Client: My target is an ADF-H domain-containing protein from Pichiaceae: MEAQIYNIDSNTYEIKFEESEYPIDSINSLIEELPDNSPRFIILSYPFESKDGRKVNPLIFIYWRPSTSKQDNKMLFAGCLDLFKDQVSASKFIEIVDEEEFEDLVDQIMQ

My starting design is an antibody Fv: VH: EVQLQQSGAELVRPGALVKLSCKASGFTFPKYATHWVKQRPEQGLEWIGWILPGIGSSIYDPRFRGKASITADTSSNTAYLQLSSLTSEDAAVYYCATQGLEDDDIFFYWGQGTTLTVSA VL: DIQMTQSPSSLFASLGGKVTITCKASQDIYNDLAWFQHKPGKGPRLLIHYASTLEPGIPSRFSGSGSGRDYSFSISNLEPEDIATYYCLQMDTLYTFGGGTKLEIK

Co-folded model of the target and the binder:
């Protein structure tokens, strides 16, 4: 799997790729790169074998918006959400508000 | 000082369209959300939606999709609420409000309200 | 969508007394709740943000508390200027007002 994390410049409203300190090759490494108190847009590539035996690699848009985010950051990301969705042709959109919800992520991807 | 100056009272006919305005001063208008809120006497306050004027993106309560359209003009620091296919249920006072965070303080400032009357 | 149930819809109280208003959310809103005072002919006034944070310039006789889905707002030592309608507003997912509480003081 691979993940890319995007932030928004609050002055220019530009959606920018955010470089990670460590490779994001697992769900746990993704969680470690996410801020506790600020939203992010995440594009996740998650290869798996479907029930009919085909190898698939869906593109998943994850909207990380922790409940402890400051209100202006929540509004900034909410305002840009449809713009980013239009730029990305993801097969699924998943909203996550706390780390515990990642426990169900793989099941949601494979549905 | 933050001020939101709303347009004057409106009297309109059923089925018509109206556009209400909210002119901002005393803050960086494009940076902060402008909200629209409806108040009917017996119904209390209802959130309609908000706009981030710097982006131009609007977000709506599902109950107001297809009824309300929120826009902004950053050159005039003015937000707008357009209401279509007016009925007696749209007769209300409409408030604009701005929300932001400056250092350690949240701010929430409101306009004076605009009365909309819908009559046959 | 998040629904907010505010209770009671109206109150009568005495000067110097205390009142308590409650709001219940249909789901966890993580303390992202504000309380507003609304008087006729004026826009609402923010009193409390983030469930319990008193806004600058608001008297300490106003207070808020709660967590999860259940939130409370209290006014102690009631004064004539406190005659108003009070609303909670959740701001976690979109924005939803409570139904309001009309406070009258005899």
């Amino acid at each position: 799997m691979e993940a890319q994390i995007y932030n928004i410049d609050s002055n220019t409203y530009e959606i920018k790729f955010e470089e990670s300190e460590y490779p994001i090759d697992s769900i746990n490494s993704l969680i470690e790169e996410l801020p506790d108190n600020s939203p992010r847009f995440i594009i996740l590539s998650y290869p798996f074998e479907s029930k009919d035996g085909r190898k698939v690699n869906p593109l998943i848009f994850i909207y990380w918006r922790p409940s402890t985010s400051k209100q202006d950051n929540k509004m900034l990301f909410a305002g840009c959400l449809d713009l980013f969705k239009d730029q990305v042709s993801a097969s699924k959109f998943i909203e996550i508000v706390d780390e515990e919800e990642f426990e169900d992520l793989v099941d949601q991807i494979m549905q | 000082e933050v001020q939101l100056q709303q347009s004057g009272a409106e009297l309109v006919r059923p089925g018509a369209l109206v556009k209400l305005s909210c002119k901002a001063s005393g803050f960086t208008f494009p940076k902060y959300a402008t909200h629209w809120v409806k108040q009917r006497p017996e119904q209390g306050l209802e959130w309609i939606g908000w706009i981030l004027p710097g982006i131009g993106s609007s977000i709506y309560d599902p109950r107001f999709r297809g009824k309300a359209s929120i826009t902004a003009d950053t050159s005039s620091n003015t937000a707008y609420l357009q209401l279509s296919s007016l009925t007696s249920e749209d007769a209300a006072v409409y408030y604009c409000a701005t929300q932001g965070l400056e250092d350690d303080d949240i701010f929430f400032y409101w306009g004076q309200g605009t009365t909309l009357t819908v009559s046959a | 969508d998040i629904q907010m149930t505010q209770s009671p819809s109206s109150l009568f109280a005495s000067l110097g007394g205390k009142v308590t208003i409650t709001c219940k959310a249909s789901q966890d809103i993580y303390n992202d709740l504000a309380w507003f005072q609304h008087k006729p002919g004026k826009g609402p006034r923010l009193l409390i943000h983030y469930a319990s944070t008193l806004e600058p310039g608001i008297p300490s006789r106003f207070s808020g508390s709660g967590s999860g889905r259940d939130y409370s707002f209290s006014i102690s030592n009631l004064e004539p200027e406190d005659i108003a309608t009070y609303y909670c507003l959740q701001m976690d997912t979109l924005y939803t007002f409570g139904g309001g509480t009309k406070l009258e003081i005899k």

How does it sit on the target?

Consultant: The structures and binding outcomes are all computational estimates, and none has been measured. Numbering runs sequentially along each chain; binder residues carry VH or VL, and the rest are the target's.

VH covers a helical patch. VH A33, W50 and Q99 gather around target M75, VH I55 lies against target Y13 and C80, and VH L101 rests on target K70 and D72. VL is more polar: VL D32 and D92 form salt bridges with target K74 and R65 respectively, and VL Y95 hydrogen-bonds to target Q71.

Client: For the first round, how would you sort VH I59L with VL Y95L: stronger binder, weaker binder or no change?

Consultant: No change is predicted, so the start remains the working design. The VH leucine sits more snugly against target A78, but the VL leucine cannot keep tyrosine's hydrogen bond to target Q71. Some packing by VH A33 and W50 also goes, so gains and losses may cancel.

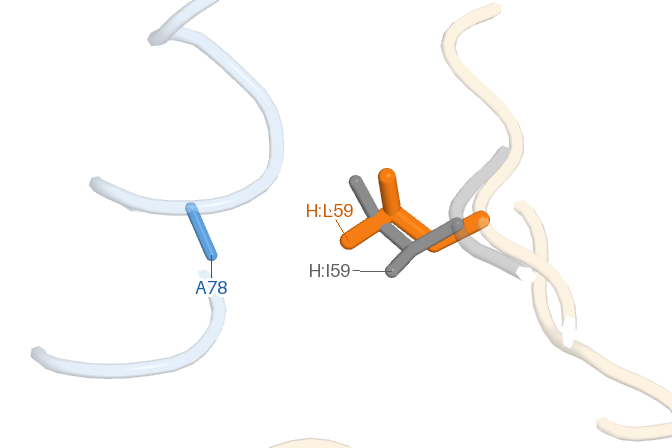
VH I59L beside target A78, with the old side chain gray, the new one orange and the target blue. Dashes in these pictures mark polar contacts in a single prediction; the text goes by what most predictions agree on, which may be fewer bonds.

Client: Is VH Q99M with VL Y30N likely to strengthen binding?

Consultant: No, the pair is expected to weaken it. VH Q99 originally rests on target M75 and VL Y30 on target S67. The variant has no reliable placement, so I cannot say what replaces those contacts.

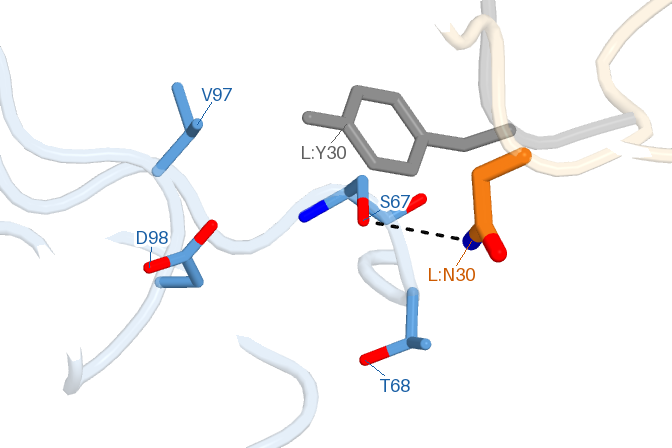
VL Y30N with target S67, T68, V97 and D98.

Client: Does VL D92R with VL Y95M sacrifice binding strength?

Consultant: Yes, predicted strength falls. The new pose is uncertain, but arginine puts a positive charge where aspartate pairs with target R65, which may cause repulsion. Methionine also lacks the hydroxyl that tyrosine offers target Q71.

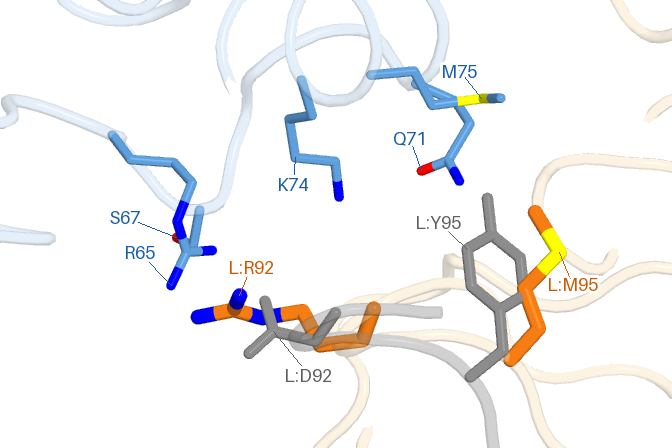
VL D92R and Y95M with target R65, Q71, K74 and M75.

Client: Where does VH G54F with VL Y30T fall: stronger, weaker or unchanged?

Consultant: About unchanged, by prediction. Phenylalanine lies against target Y13, which glycine only grazes, and threonine keeps contact with target S67 while adding a hydrogen bond to its backbone. Possibly offsetting this, VH D103 comes near the like-charged target D72, and VL D92 loses its backbone hydrogen bond to target R65.

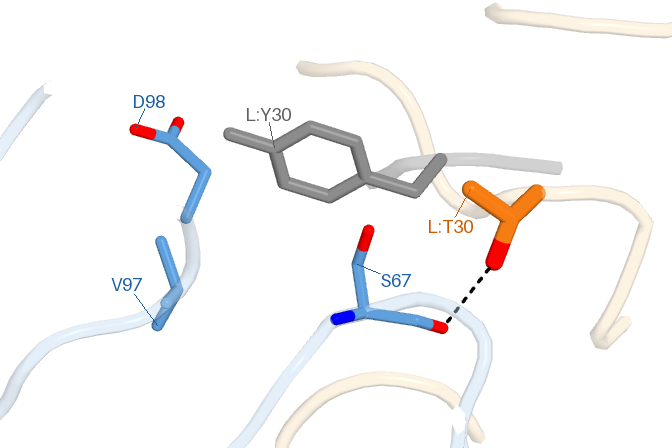
VL Y30T with target S67, V97 and D98.

Client: Are VH A33V and Q99H likely to tighten binding?

Consultant: No, the prediction is weaker binding. Both original residues touch target M75. A branched valine and a rigid histidine might crowd that methionine, though there is no dependable pose to confirm it.

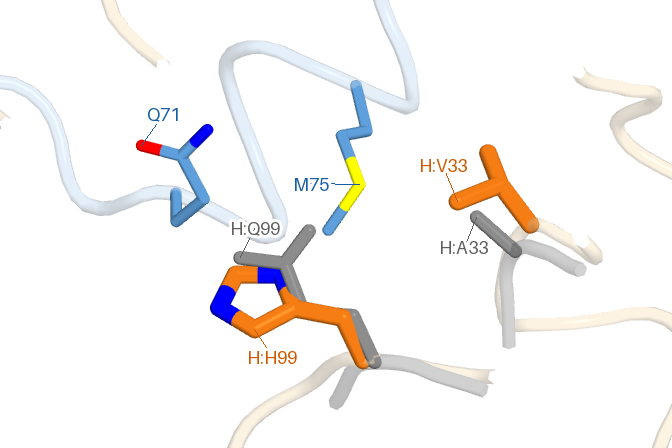
VH Q99H and A33V with target Q71 and M75.

Client: Do VH K31R and G100I cost any strength?

Consultant: No, predicted strength improves, and both enter the working design. Lysine brushes target Y13, while arginine also reaches lightly toward target S10 and N11. VH position 100 makes no consistent contact before or after, and VH I55 gains packing on target G79. Isoleucine might stiffen CDR-H3, but these small contact changes do not clearly explain the gain.

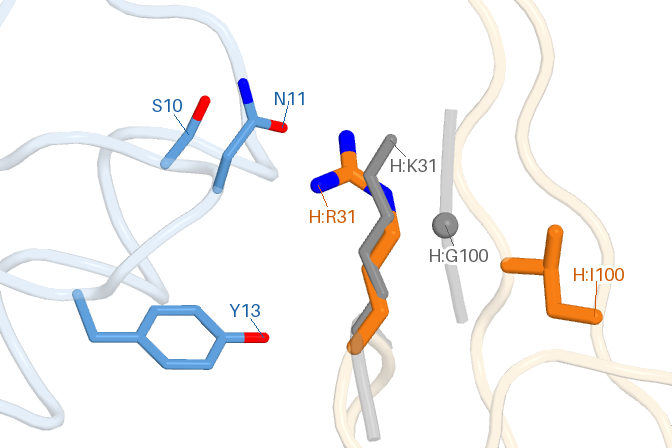
VH K31R and G100I with target S10, N11 and Y13.

Client: Stronger, weaker or no change for VL M91A with D92S?

Consultant: Weaker, as modelled. In the working design, VL M91 makes a backbone hydrogen bond to target Q71, and VL D92 pairs with both target R65 and K74. Alanine loses that bond. Serine keeps a backbone bond to target R65 but has no charge for the salt bridges, a plausible cost.

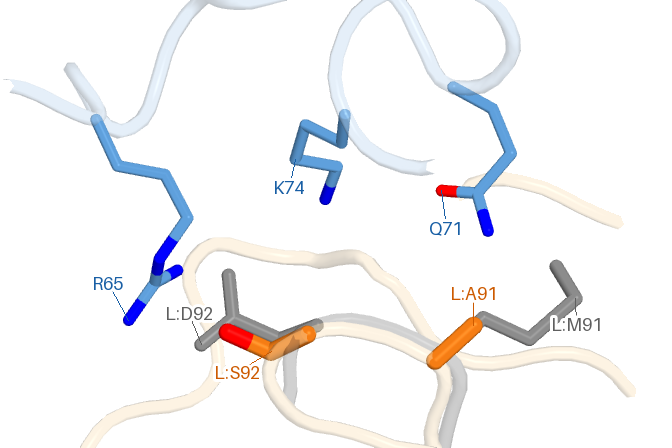
VL D92S and M91A with target R65, Q71 and K74.

Client: Is VH S57G with Q99R likely to help?

Consultant: No, binding is predicted to be far weaker. VH S57 hydrogen-bonds to the backbone of target G79, and VH Q99 here just skims target Q71 and M75. Glycine removes the hydroxyl and arginine adds bulk and charge. Either could be disruptive, but the variant cannot be placed with confidence.

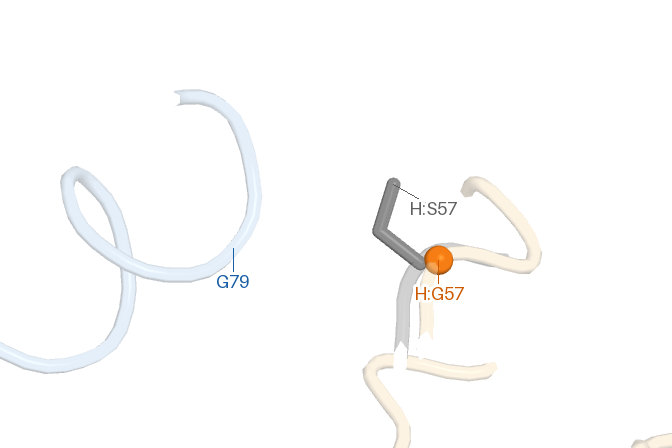
VH S57G near target G79, with the variant laid onto the working design's pose.

Client: Do VH I55L and L101N give up strength?

Consultant: No, computed strength rises, and both substitutions are carried forward. The new leucine keeps isoleucine's contacts with target Y13, G79 and C80. At VH 101, leucine merely leans on target Q71 and D72, whereas asparagine hydrogen-bonds to that aspartate, which seems a better match for a polar spot. VH L52 also gains packing on target L76, and VL D32 a hydrogen bond to target Q71. Neither substitution can take sole credit.

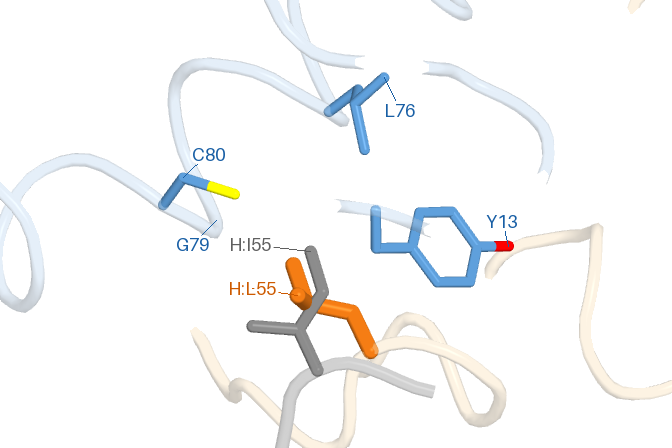
VH I55L with target Y13, L76, G79 and C80.

Client: How would you sort VL I29V with N31S?

Consultant: Under no predicted change, so the working design stays. Neither position holds a steady contact with the target in either form. Target Q71 gains packing from VH N101 and loses its hydrogen bond with VL D32.

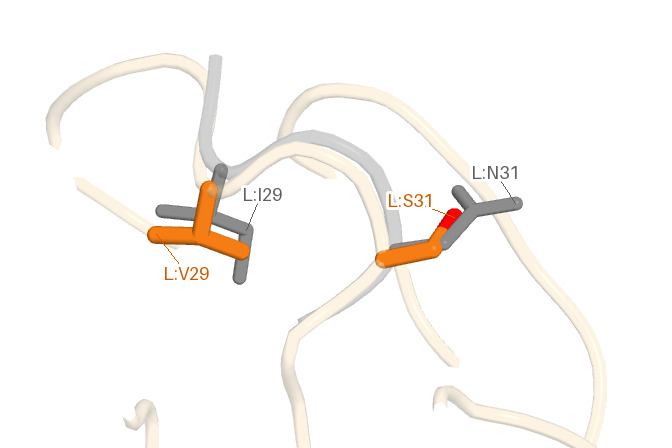
VL I29V and N31S, with no target residue close enough to draw.

Client: Should VH R31L with A33Y strengthen binding?

Consultant: No, expect it to weaken. VH R31 now hydrogen-bonds to the backbone of target S10, and leucine loses that bond. Tyrosine keeps alanine's contact with target M75 and bonds to the backbone of target L76, but VH P30, W50 and L52 each lose a contact. The new interactions apparently do not repay the losses.

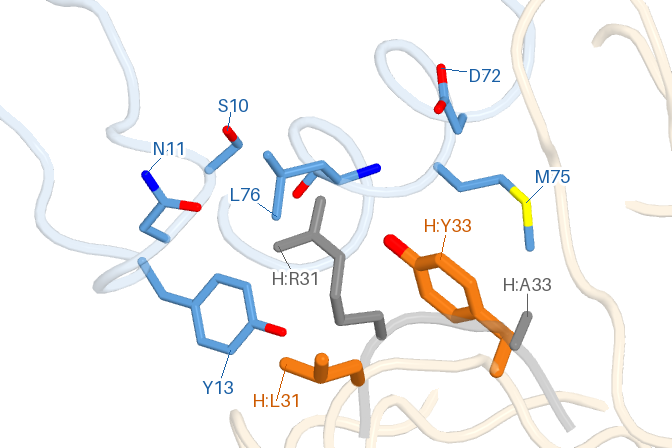
VH A33Y and R31L with target S10, Y13, M75 and L76.

Client: Does VL Y30F with D92I sacrifice strength?

Consultant: Yes, according to the prediction. Phenylalanine covers target S67 and V97 as tyrosine does. Isoleucine keeps the backbone bond to target R65 but forfeits both salt bridges, and VL T93 loses its hydrogen bond to that arginine. The missing charge looks the likelier cause.

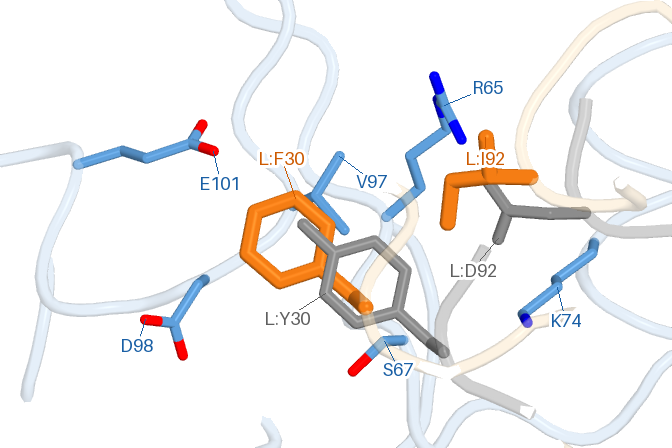
VL Y30F and D92I with target R65, S67, K74 and V97.

Client: Which bin takes VH L52N with VL Y95V: stronger, weaker or no change?

Consultant: Far weaker, by prediction. VH L52 lies on target L76, and asparagine is probably a poorer partner for that nonpolar side chain. Valine cannot replace the bond from VL Y95 to target Q71, although leucine there is tolerated in the first round. With no trustworthy pose, the cause stays open.

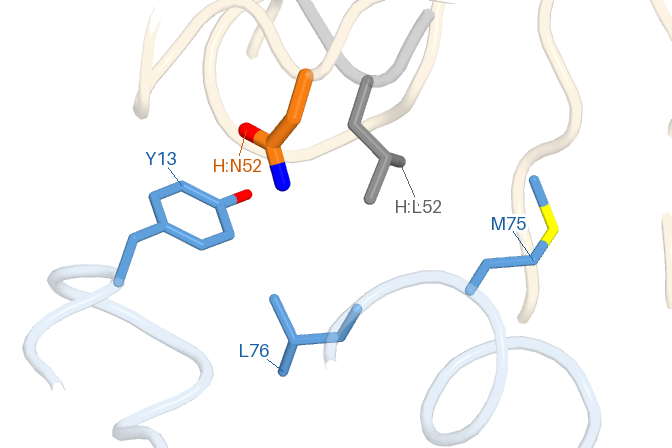
VH L52N with target Y13, M75 and L76.

Client: Is VH I59Y with VL D32S likely to strengthen binding?

Consultant: No, it is predicted to weaken by a large margin. Tyrosine settles against target A78 and G79, which isoleucine hardly reaches, and bonds to the former's backbone. Serine, however, trades aspartate's salt bridge with target K74 and hydrogen bond to target Q71 for a hydrogen bond to the lysine. I infer that the extra packing does not make up for this charge pair.

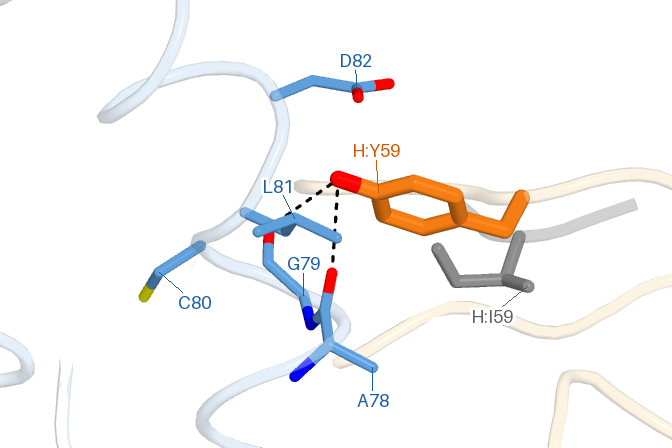
VH I59Y with target A78, G79 and C80.

Client: Does VH L55W with Q99T cost strength?

Consultant: Yes, a great deal in the prediction. Tryptophan may be too large for leucine's place against target Y13, G79 and C80, and threonine may be too short to reach target M75 as glutamine does. The variant's placement is too uncertain to tell.

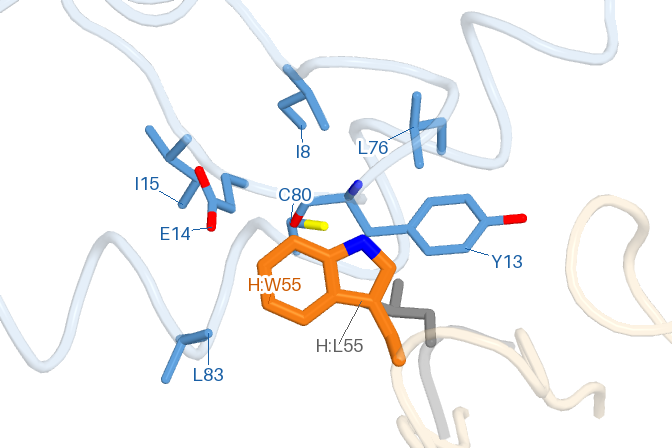
VH L55W with target Y13, L76, C80 and L83.

Client: Stronger, weaker or unchanged for VH Y32H with VL N31S?

Consultant: Stronger, as computed, and both join the working design. Neither position steadily touches the target before or after, so the effect seems indirect. VH R31 gains a hydrogen bond to the backbone of target N11, and both it and VH L52 close on target Y13, while VH P30, A33 and S57 each give up a contact. VL N31S also appears in an earlier neutral pair, which hints at the histidine without isolating it.

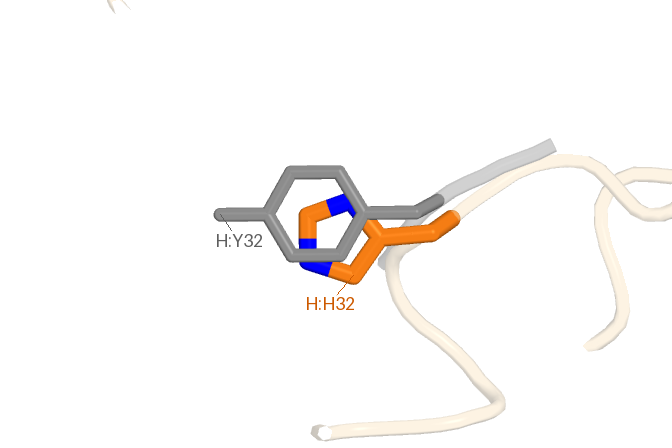
VH Y32H, with no target residue close enough to draw.

Client: Is VH R31Y with D104L likely to improve binding?

Consultant: No, modelled binding weakens. Tyrosine keeps the contacts with target N11 and Y13 but drops arginine's bond to target S10. Leucine loses the salt bridge from VH D104 to target K70 and finds no steady partner. Either loss could matter.

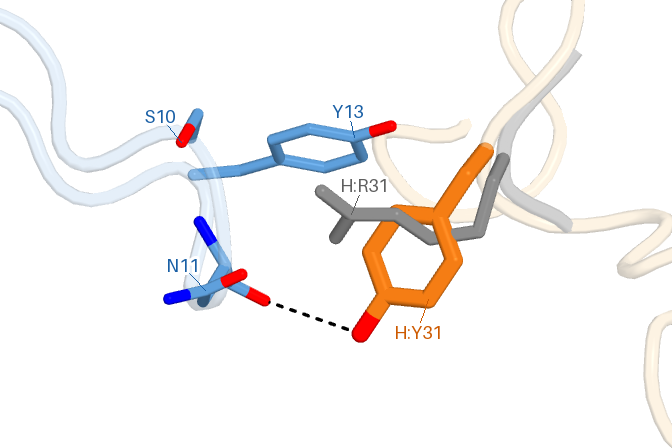
VH R31Y with target S10, N11 and Y13.

Client: Does VH F107Y with VL I29V sacrifice strength?

Consultant: No, predicted strength is preserved, though without a gain the pair is not kept. Neither position consistently meets the target, before or after these conservative substitutions.

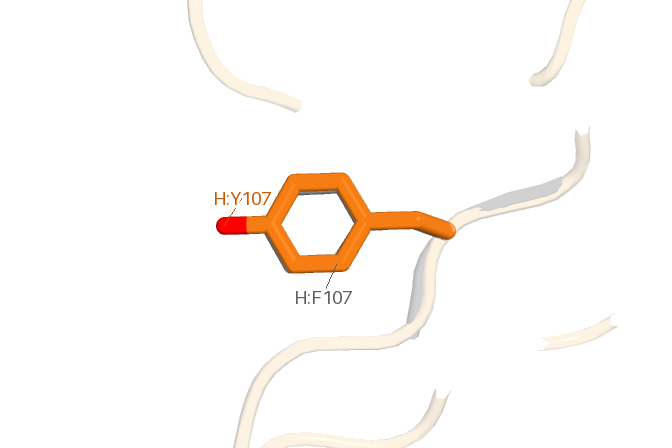
VH F107Y, with no target residue close enough to draw.

Client: Which design comes out best overall?

Consultant: The one carrying VH K31R, Y32H, I55L, G100I and L101N with VL N31S. It is predicted to bind far better than the start, with a confidently modelled interface: VH: EVQLQQSGAELVRPGALVKLSCKASGFTFPRHATHWVKQRPEQGLEWIGWILPGLGSSIYDPRFRGKASITADTSSNTAYLQLSSLTSEDAAVYYCATQINEDDDIFFYWGQGTTLTVSA VL: DIQMTQSPSSLFASLGGKVTITCKASQDIYSDLAWFQHKPGKGPRLLIHYASTLEPGIPSRFSGSGSGRDYSFSISNLEPEDIATYYCLQMDTLYTFGGGTKLEIK

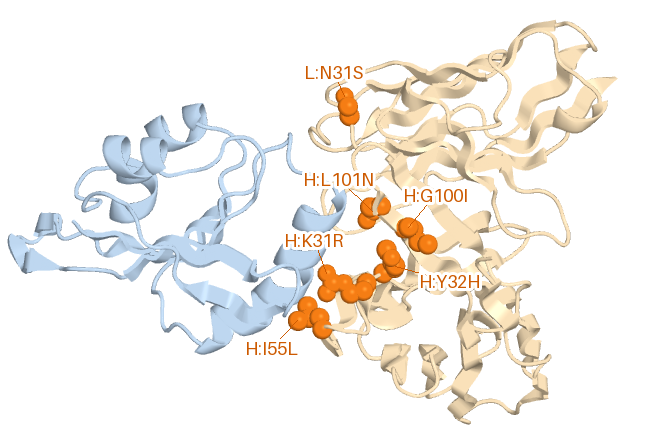
The whole final complex, with the target pale blue, the binder pale orange and side chains that differ from the start as orange spheres.

Client: What does this target want from a binder?

Consultant: The predictions favor acidic side chains facing its basic ones: VL D92 for target R65 and K74, VL D32 for target K74, and VH D104 for target K70. Every round removing one of these aspartates fares worse. They also favor hydrogen-bonding partners, with VH R31 at the backbone of target S10 and N11, VH S57 at target G79, and VH N101 at target D72. For packing, they favor leucines at VH 52 and 55 against target Y13, with VH W50 and Q99 on target M75.

They argue against replacing VH Q99, since every such variant lacks a reliable pose, and against adding bulk at VH 33 or 55. Extra packing at VH 54 or 59 brings no net predicted gain. Because the substitutions all come in pairs, each preference for a single position remains an inference.